# Shaping a nanobody against a bacterial MPN domain

The target is a bacterial MPN domain-containing protein: MRINFYDARIADDSRTILVKEKGINCESQKTDCPEEISRMLKTLLHMDELAEEHIYMIALNHTCKILGMFLISKGTVSESPASPREIFIRAALIGAVQIILCHNHPSGNPVPSECDMELTKRLKAGGELLNIRLADHIIIGRGSYLSFKEAKLL

The starting binder is a nanobody: QVQLVESGGGPVEAGGSLRLSCAASGRINSNYVMAWFRQAPGKEREFLSVLFLISSITSIADSVKGRFTMSRDPAKITVYLQMNGLKPEDTAVYYCAAQNLKGVSNVANANYYNDWGQGTQVTVSS

Structure prediction before any mutation:
């Protein structure tokens, strides 16, 4: 399976477009298995080793195939200001019907913050309205992960 | 290694309330998760709630949402299960469990937990 990474950019006519930035070959991945997704994030992006918080979105089609991945935000701001607007614009442009939100905690502890809980609630509600379901939210720690779905937080 | 002692069980009338306590001691720290399970006669242990000690974030099973609430003592490692609107079908042995957080976040699965208390009986009469 090839996984493509996209960025959202402004075209000459001021419309938002998607630009493919890179592709990475990946062995067959199960998008319904949080442990396998966690392993993919560590292998492809080294998310357990990053010094700053990074938020990625994985966009999925009707058959749970990965349409692409997006870096949503990067930085040390304690309450990473990921916006549902930016997430859903990208999801809609690539034709996603499901999304998985992913991020790391540089501390190594994958337990969600209150900000993580609030963002997840907003994405769940927005996804229900737009029919772009939030399938899971996965937090990568050091040697560990937490899936909101598995932890009954979603 | 970790010792868990449940208390607060007993008989109660339908519609009543109980608060269960679980005091933890031994080699336990903020990197642990603590959970409540229950087991009715002849059934498997059923997940009720979990609390992450480092953040106090909780999750609660749909079957008891709105009636049961999990909380903790801010000064020591003691967790509570507040049970309101009790029904005869809530009759069970209630167990406290604890686990050092590790690579699989399957906290609603009883097999995730290595440390268990002896349980406290809750009996709800009609």
């Amino acid at each position: 399976m090839r996984i493509n990474f996209y960025d959202a950019r402004i075209a000459d006519d001021s419309r938002t477009i998607l630009v493919k930035e890179k592709g990475i070959n990946c062995e067959s991945q199960k998008t319904d298995c949080p442990e396998e997704i966690s392993r993919m994030l560590k292998t492809l992006l080294h998310m357990d080793e990053l010094a700053e918080e990074h938020i990625y979105m994985i966009a999925l089609n009707h058959t749970c195939k990965i349409l692409g991945m997006f870096l949503i935000s990067k930085g040390t701001v304690s309450e990473s200001p990921a916006s549902p607007r930016e997430i859903f614009i990208r999801a809609a442009l690539i034709g996603a019907v499901q999304i998985i939100l992913c991020h790391n905690h540089p501390s190594g502890n994958p337990v969600p913050s209150e900000c993580d809980m609030e963002l997840t609630k907003r994405l769940k509600a927005g996804g229900e309205l737009l029919n772009i379901r939030l399938a899971d939210h996965i937090i990568i720690g050091r040697g560990s992960y937490l899936s909101f779905k598995e932890a009954k937080l979603l | 290694q970790v010792q868990l002692v449940e208390s607060g069980g007993g008989p109660v009338e339908a519609g009543g309330s109980l608060r269960l306590s679980c005091a933890a001691s031994g080699r336990i720290n903020s990197n642990y998760v603590m959970a409540w399970f229950r087991q009715a006669p002849g059934k498997e242990r059923e997940f009720l709630s979990v609390l992450f000690l480092i953040s106090s974030i909780t999750s609660i099973a749909d079957s008891v949402k709105g009636r049961f609430t999990m909380s903790r003592d801010p000064a020591k490692i003691t967790v509570y299960l507040q049970m309101n609107g009790l029904k005869p079908e809530d009759t069970a042995v209630y167990y406290c469990a604890a686990q050092n957080l590790k690579g699989v976040s399957n906290v609603a699965n009883a097999n995730y937990y290595n440390d268990w208390g002896q349980g406290t009986q809750v009996t709800v009469s009609s």

The site combines the target's Pro110–Ser113 loop, Leu146 on a strand, helical Met117, and the stretch from Glu150 to Leu153. The nanobody reaches it through its CDR2 and CDR3 loops. Numbering runs sequentially along each chain, without an antibody scheme.

All structures and binding effects here are computed, not measured. Every mutation is in the binder, and each mutant is compared with the parent sequence, the best design up to that point.

## 1. Thr58→Gln and Leu101→Asp

Thr58 in CDR2 grazes the target's Leu153, and Leu101 in CDR3 rests on its Pro110. Where does this mutant land relative to the parent sequence?

Below it in predicted binding, with no reliable docking, so it is set aside. A carboxylate may be a poor partner for a proline ring, though either mutation could be responsible.

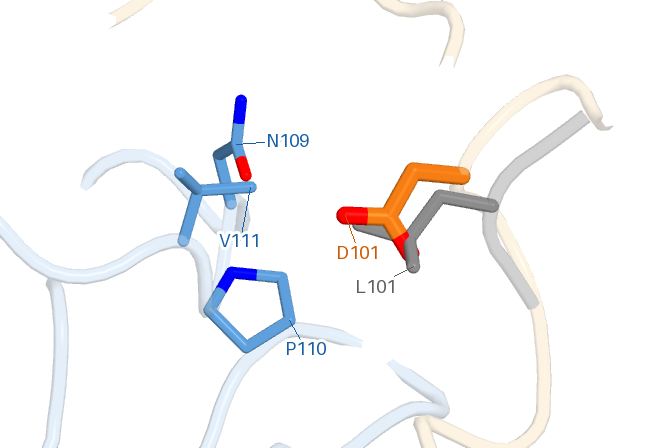
Leu101→Asp near the target's Asn109, Pro110 and Val111, with the old side chain gray, the new one orange and target residues blue. Here and below, any dashes link polar atoms that lie close in one sampled model; the description keeps to bonds found in a majority of the models.

## 2. Ile54→Pro and Ser59→Lys

In CDR2, Ile54 leans on the target's Val111, while Ser59 hydrogen-bonds to the Lys152 backbone and touches Lys152 and Leu153. Does this mutant retain, exceed or fall short of the parent's predicted binding?

It falls short, its placement is uncertain, and the parent stays. Proline may distort the loop, or lysine may be too long and too positive beside the target's Lys152.

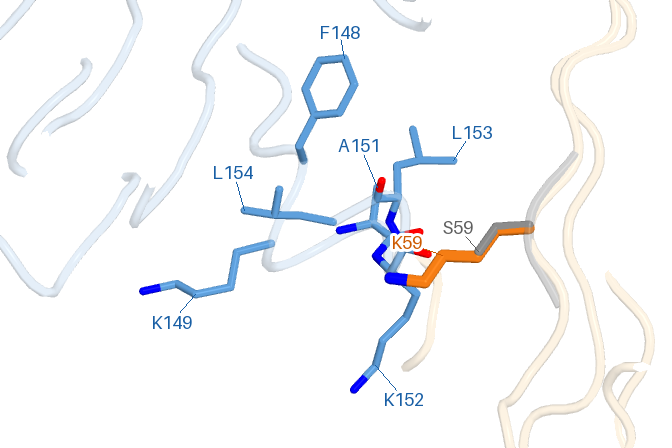
Ser59→Lys, laid onto the parent's pose, near the target's Ala151, Lys152 and Leu153.

## 3. Ser55→Asn

Ser55 in CDR2 only brushes the target's Val111 and Pro112. Would asparagine help or hurt the predicted interaction?

Help, and this mutant becomes the parent sequence. Asn55 hydrogen-bonds to the target's Pro112 backbone, while the binder's Ile57 trades contact with Pro112 for Glu114. The longer amide probably reaches a carbonyl that serine cannot.

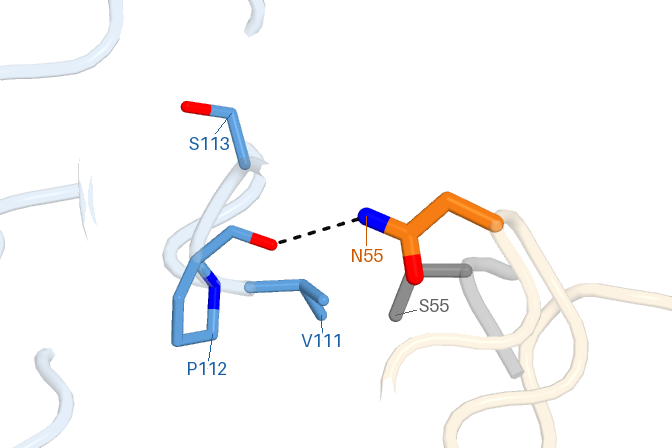
Ser55→Asn beside the target's Val111, Pro112 and Ser113.

## 4. Lys102→Leu

Lys102 in CDR3 has no lasting contact with the target. Is it true that leucine would leave predicted binding unaffected?

Yes, essentially, and the parent is kept. Leucine finds no steady partner either, which may explain the indifference. The binder's Ser105 loses contact with the target's Leu146 at no evident cost.

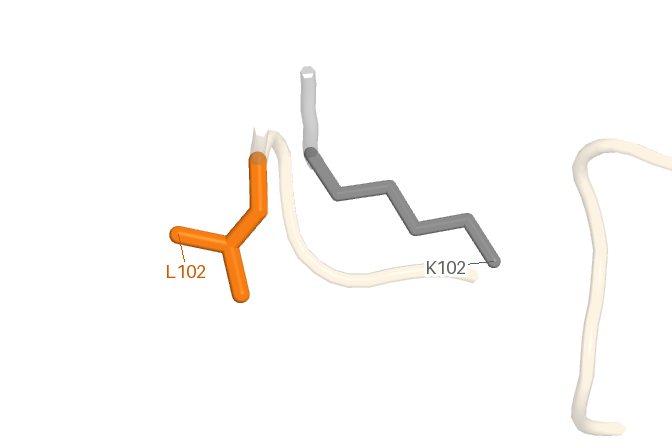
Lys102→Leu, with no target residue near enough to draw.

## 5. Val107→Trp

Val107 in CDR3 sits against the target's Ala151. Is predicted binding tighter or looser with tryptophan?

Much looser, with no dependable pose, so valine stays. A close fit against a helical alanine probably leaves too little room for an indole.

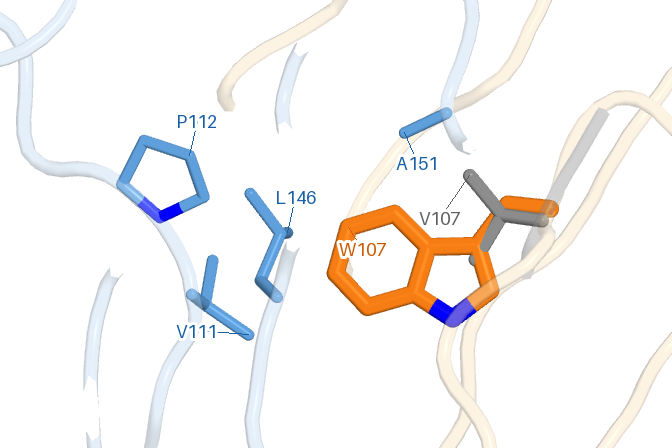
Val107→Trp among the target's Val111, Pro112, Leu146 and Ala151.

## 6. Ser59→Trp

Ser59 bonds to the target's Lys152 backbone and touches Leu153. Where does a tryptophan mutant land relative to the parent?

Far below it in predicted binding, without a convincing complex, and it is dropped. Losing the hydroxyl and adding bulk probably both spoil a close approach to the target's main chain.

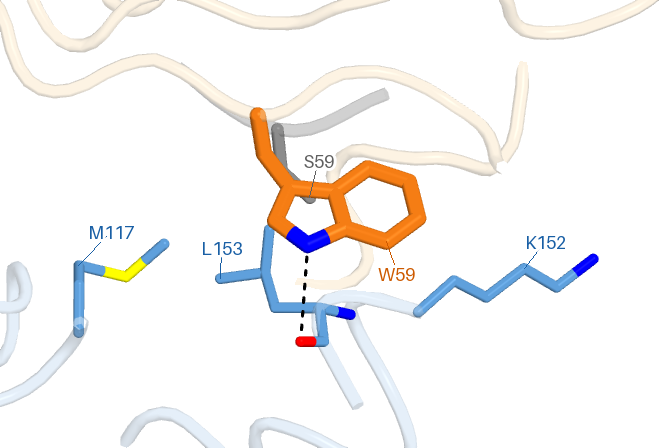
Ser59→Trp near the target's Met117, Lys152 and Leu153.

## 7. Phe52→Ser

Phe52 in CDR2 covers the target's Val111, Pro112 and Leu146. Does a serine mutant retain, exceed or fall short of the parent's predicted binding?

It falls far short and cannot be placed with confidence, so phenylalanine remains. The ring likely buries this hydrophobic patch, which a small polar side chain would leave uncovered.

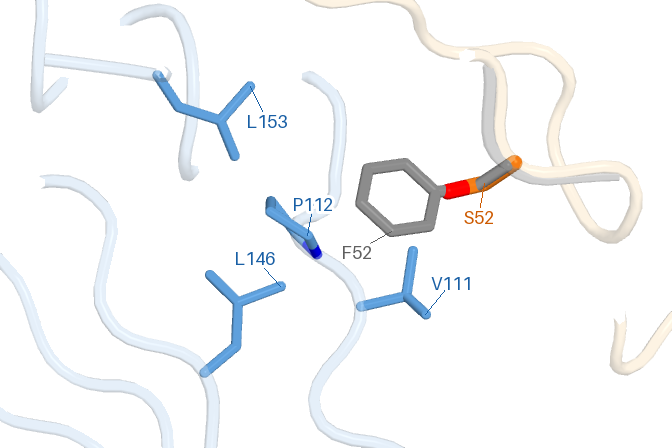
Phe52→Ser, laid onto the parent's pose, facing the target's Val111, Pro112, Leu146 and Leu153.

## 8. Gly103→Ile

Gly103 in CDR3 makes a backbone-to-backbone hydrogen bond with the target's Tyr145. Would isoleucine help or hurt the predicted interaction?

Help, giving a new parent sequence. Yet the hydrogen bond disappears, and Ile103 has no steady target contact. The binder's Asn106 now meets the target's Glu150, while Ser105 leaves Leu146. These contacts hardly explain the gain; perhaps replacing flexible glycine settles the loop into a useful shape.

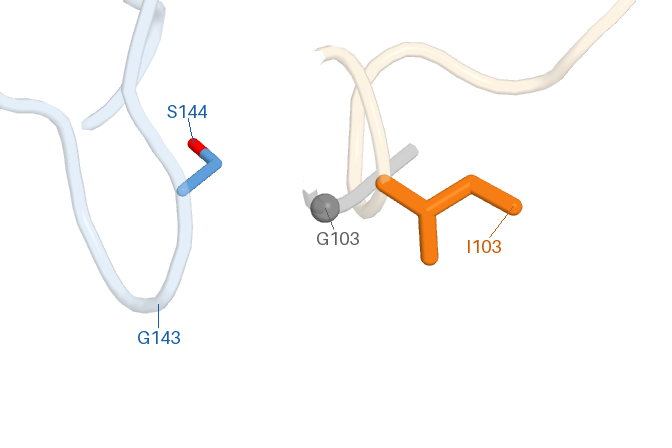
Gly103→Ile near the target's Gly143 and Ser144.

## 9. Ile54→Leu and Ile57→Glu

Ile54 touches the target's Val111, and Ile57 lies along its Ser113, Glu114 and Met117. Is it true that these CDR2 mutations would leave predicted binding unaffected?

No, it drops sharply, the pose becomes unreliable, and neither is kept. Glutamate could be repelled by the target's Glu114 and suit Met117 poorly, but leucine's different shape may also matter.

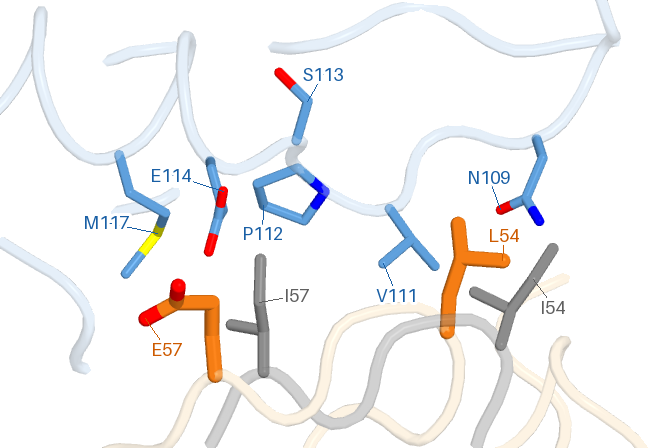
Ile54→Leu and Ile57→Glu along the target's Val111, Ser113, Glu114 and Met117.

## 10. Ser105→Phe

Ser105 in CDR3 rests against the target's Tyr145. Tighter or looser predicted binding with phenylalanine?

Much looser, so serine stays. Phe105 still touches Tyr145, and the contacts alone do not explain the loss. The ring may crowd the loop's approach to the strand.

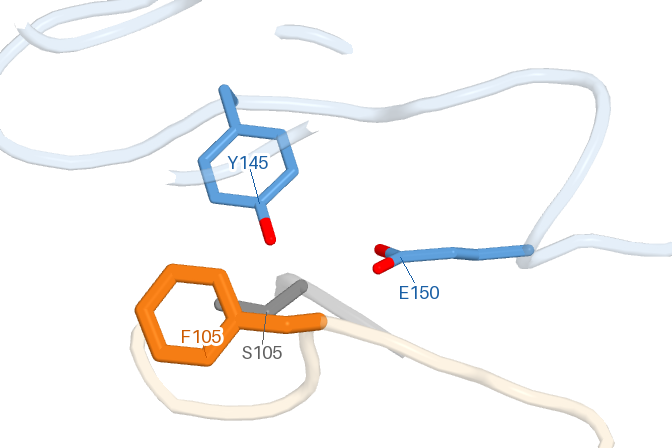
Ser105→Phe beside the target's Tyr145 and Glu150.

## 11. Asn55→Ser

Asn55 hydrogen-bonds to the target's Pro112 backbone. Where does a return to serine land relative to the parent?

Far below it in predicted binding, with no trustworthy docking, and asparagine is retained. Serine is presumably too short to make the bond, which seems to matter even more with Ile103 present.

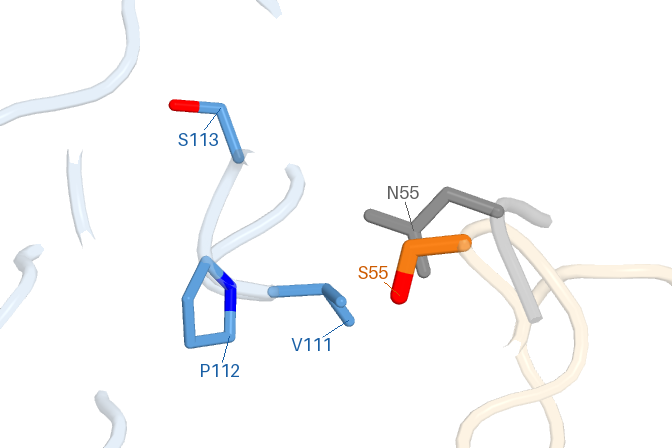
Asn55→Ser beside the target's Val111, Pro112 and Ser113.

## 12. Asn106→Thr

Asn106 in CDR3 lies against the target's Glu150. Does a threonine mutant retain, exceed or fall short of the parent's predicted binding?

It falls far short and is discarded. Thr106 only skims Glu150. Its shorter, branched side chain may reach less well or disturb the loop.

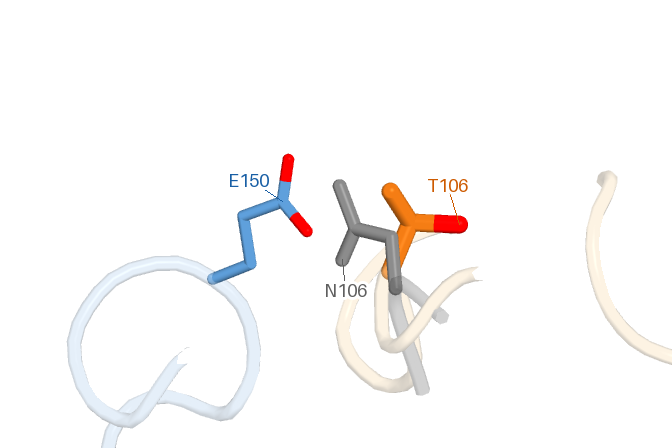
Asn106→Thr next to the target's Glu150.

## 13. Ser59→Leu and Ser105→Lys

Ser59 now bonds to the backbone of the target's Ala151 and Lys152 and touches Leu153, while Ser105 contacts Tyr145. Would these mutations help or hurt the predicted interaction?

Hurt, badly. No credible pose emerges, and both serines stay. The blame cannot be divided, but the result fits the earlier suggestion that both positions have little spare room.

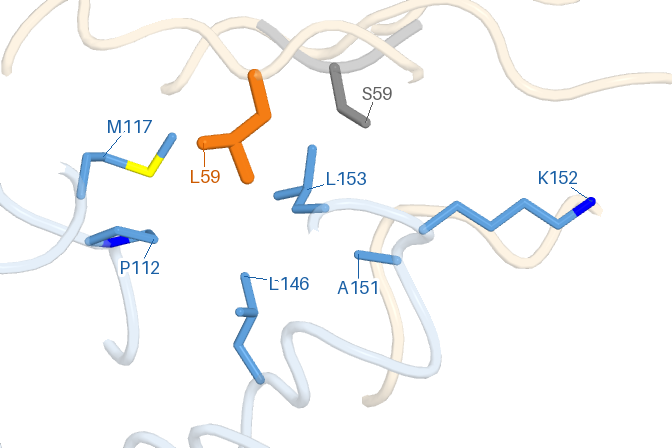
Ser59→Leu near the target's Ala151, Lys152 and Leu153.

## 14. Asn55→Ile

Asn55 still holds the target's Pro112 backbone. Is it true that isoleucine would leave predicted binding unaffected?

No, it drops steeply, the docking is doubtful, and the parent stands. Isoleucine is similar in size but has no side-chain hydrogen-bond donor. Taken with serine, this suggests that the position needs both reach and polarity.

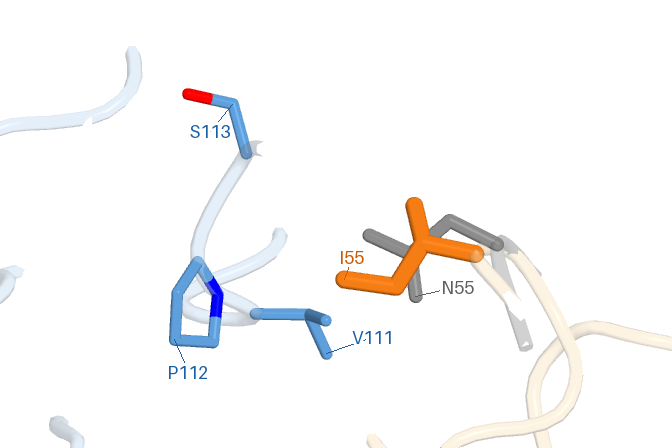
Asn55→Ile beside the target's Val111, Pro112 and Ser113.

## 15. Lys102→Leu

With Ile103 beside it, Lys102 lightly touches the target's Gly143 and Ser144. Tighter or looser predicted binding with leucine in this setting?

Tighter, and the mutant becomes the parent sequence. Leu102 settles against the target's Asn109. Elsewhere in the binder, Asn31 in CDR1 hydrogen-bonds to Asn109, Phe52 reaches Leu153, and the Leu101 backbone bonds to Ser144. This mutation was neutral beside Gly103, so Ile103 has probably brought the position within reach of the target.

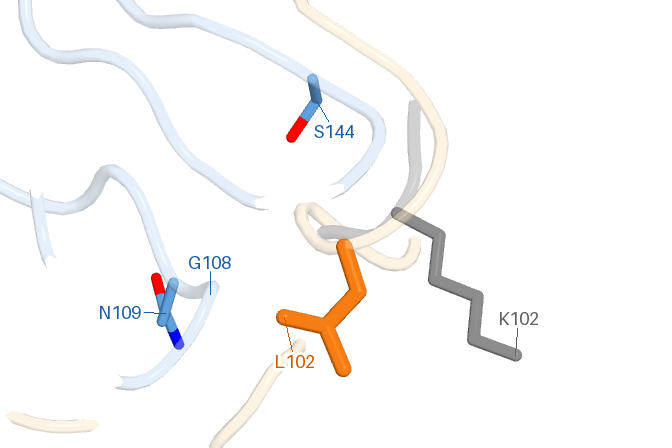
Lys102→Leu near the target's Gly108, Asn109 and Ser144.

## 16. Ile103→Leu

Ile103 makes only glancing contact with the target's Gly143 and Ser144. Where does the leucine mutant land relative to the parent?

Far below it in predicted binding, so isoleucine stays. Leu103 has no steady partner. The binder's Ile57 gains Ser113, but Asn31 and Leu102 lose Asn109, and Phe52 loses Leu153. Moving the branch one carbon outward may change the shape of the whole loop.

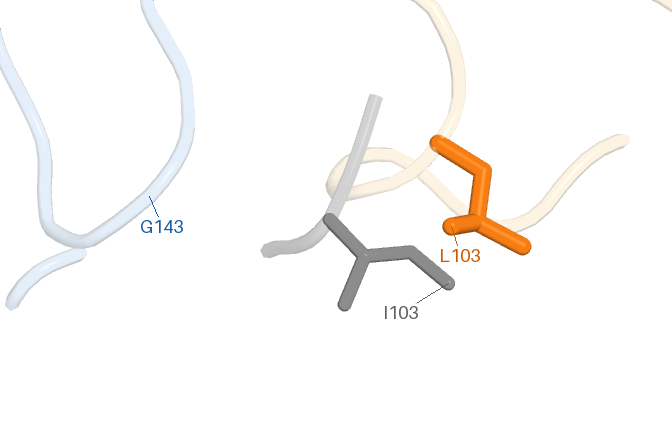
Ile103→Leu near the target's Gly143.

## 17. Ile103→Thr

The same Ile103, at the edge of the target's Gly143 and Ser144, now becomes threonine. Does this mutant retain, exceed or fall short of the parent's predicted binding?

It roughly retains it, and the parent is unchanged. Thr103 just grazes Ser144. Threonine and isoleucine both branch at the beta carbon, unlike leucine or glycine, so restraint of the backbone probably matters more here than hydrophobicity.

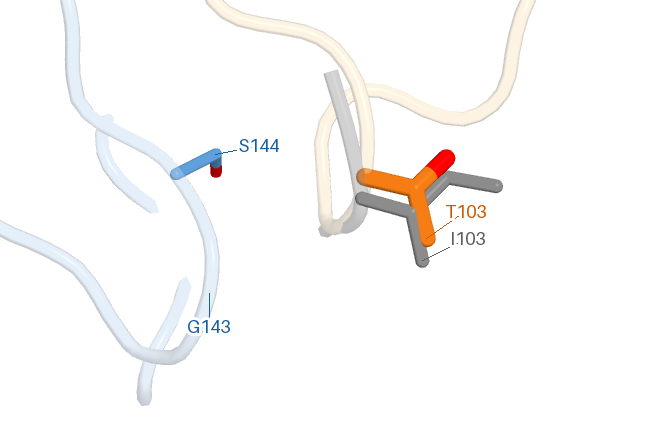
Ile103→Thr near the target's Gly143 and Ser144.

## 18. Leu101→Val and Ala108→Ser

In CDR3, Leu101 bonds through its backbone to the target's Ser144, and Ala108 touches Lys152. Would these mutations help or hurt the predicted interaction?

Help, and both are carried forward. Val101 keeps the backbone bond and nestles against the target's Pro110 and Val111. Ser108 keeps Lys152 and adds a hydrogen bond to the Glu150 backbone, while the binder's Phe52 loses Leu153. Better nonpolar fit and the added hydroxyl are both plausible causes, and neither is tested alone.

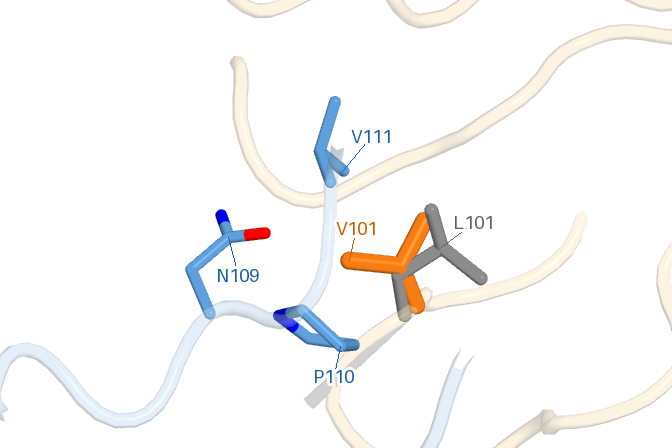
Leu101→Val against the target's Asn109, Pro110 and Val111.

## What this target wants from a binder

The best design carries Ser55→Asn, Leu101→Val, Lys102→Leu, Gly103→Ile and Ala108→Ser. It is predicted to bind far better than the start, with a confidently modelled interface.

Its sequence is: QVQLVESGGGPVEAGGSLRLSCAASGRINSNYVMAWFRQAPGKEREFLSVLFLINSITSIADSVKGRFTMSRDPAKITVYLQMNGLKPEDTAVYYCAAQNVLIVSNVSNANYYNDWGQGTQVTVSS

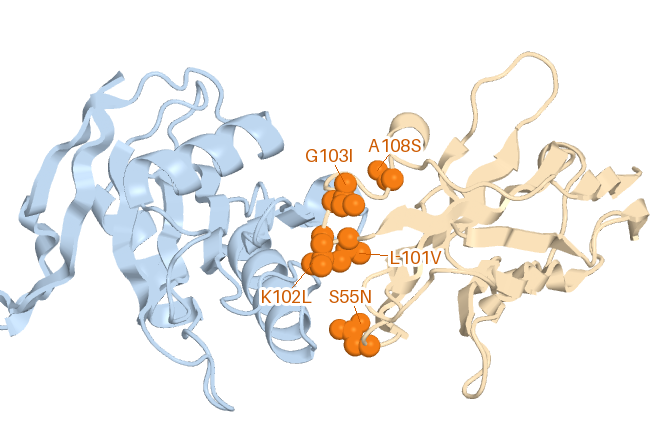
The final complex, with the target pale blue, the binder pale orange and side chains that differ from the start as orange spheres.

The predictions favor nonpolar cover for the target's hydrophobic surface. The clearest case is the binder's Phe52 over Val111, Pro112 and Leu146, with compact Val107 against Ala151 and Leu102 against Asn109. Ile54 on Val111, Ile57 on Met117 and Val101 on Pro110 and Val111 fit the pattern, though these positions are changed only in pairs.

They also favor modest polar side chains beside the target's main chain: the binder's Asn55 at Pro112, Ser59 at Ala151 and Lys152, Ser105 at Tyr145 and, less certainly, Ser108 at Glu150. Asn106 is preferred to threonine against Glu150. Position 103 appears to need a beta-branched residue, despite scarcely touching the target, and Leu102 helps with Ile103 beside it but not with glycine.

The predictions disfavor large aromatics at binder positions 59, 105 and 107, serine at 52, serine or isoleucine at 55, and leucine at 103. Every mutant that introduces a charge also fares worse, although each carries another mutation that could share the blame.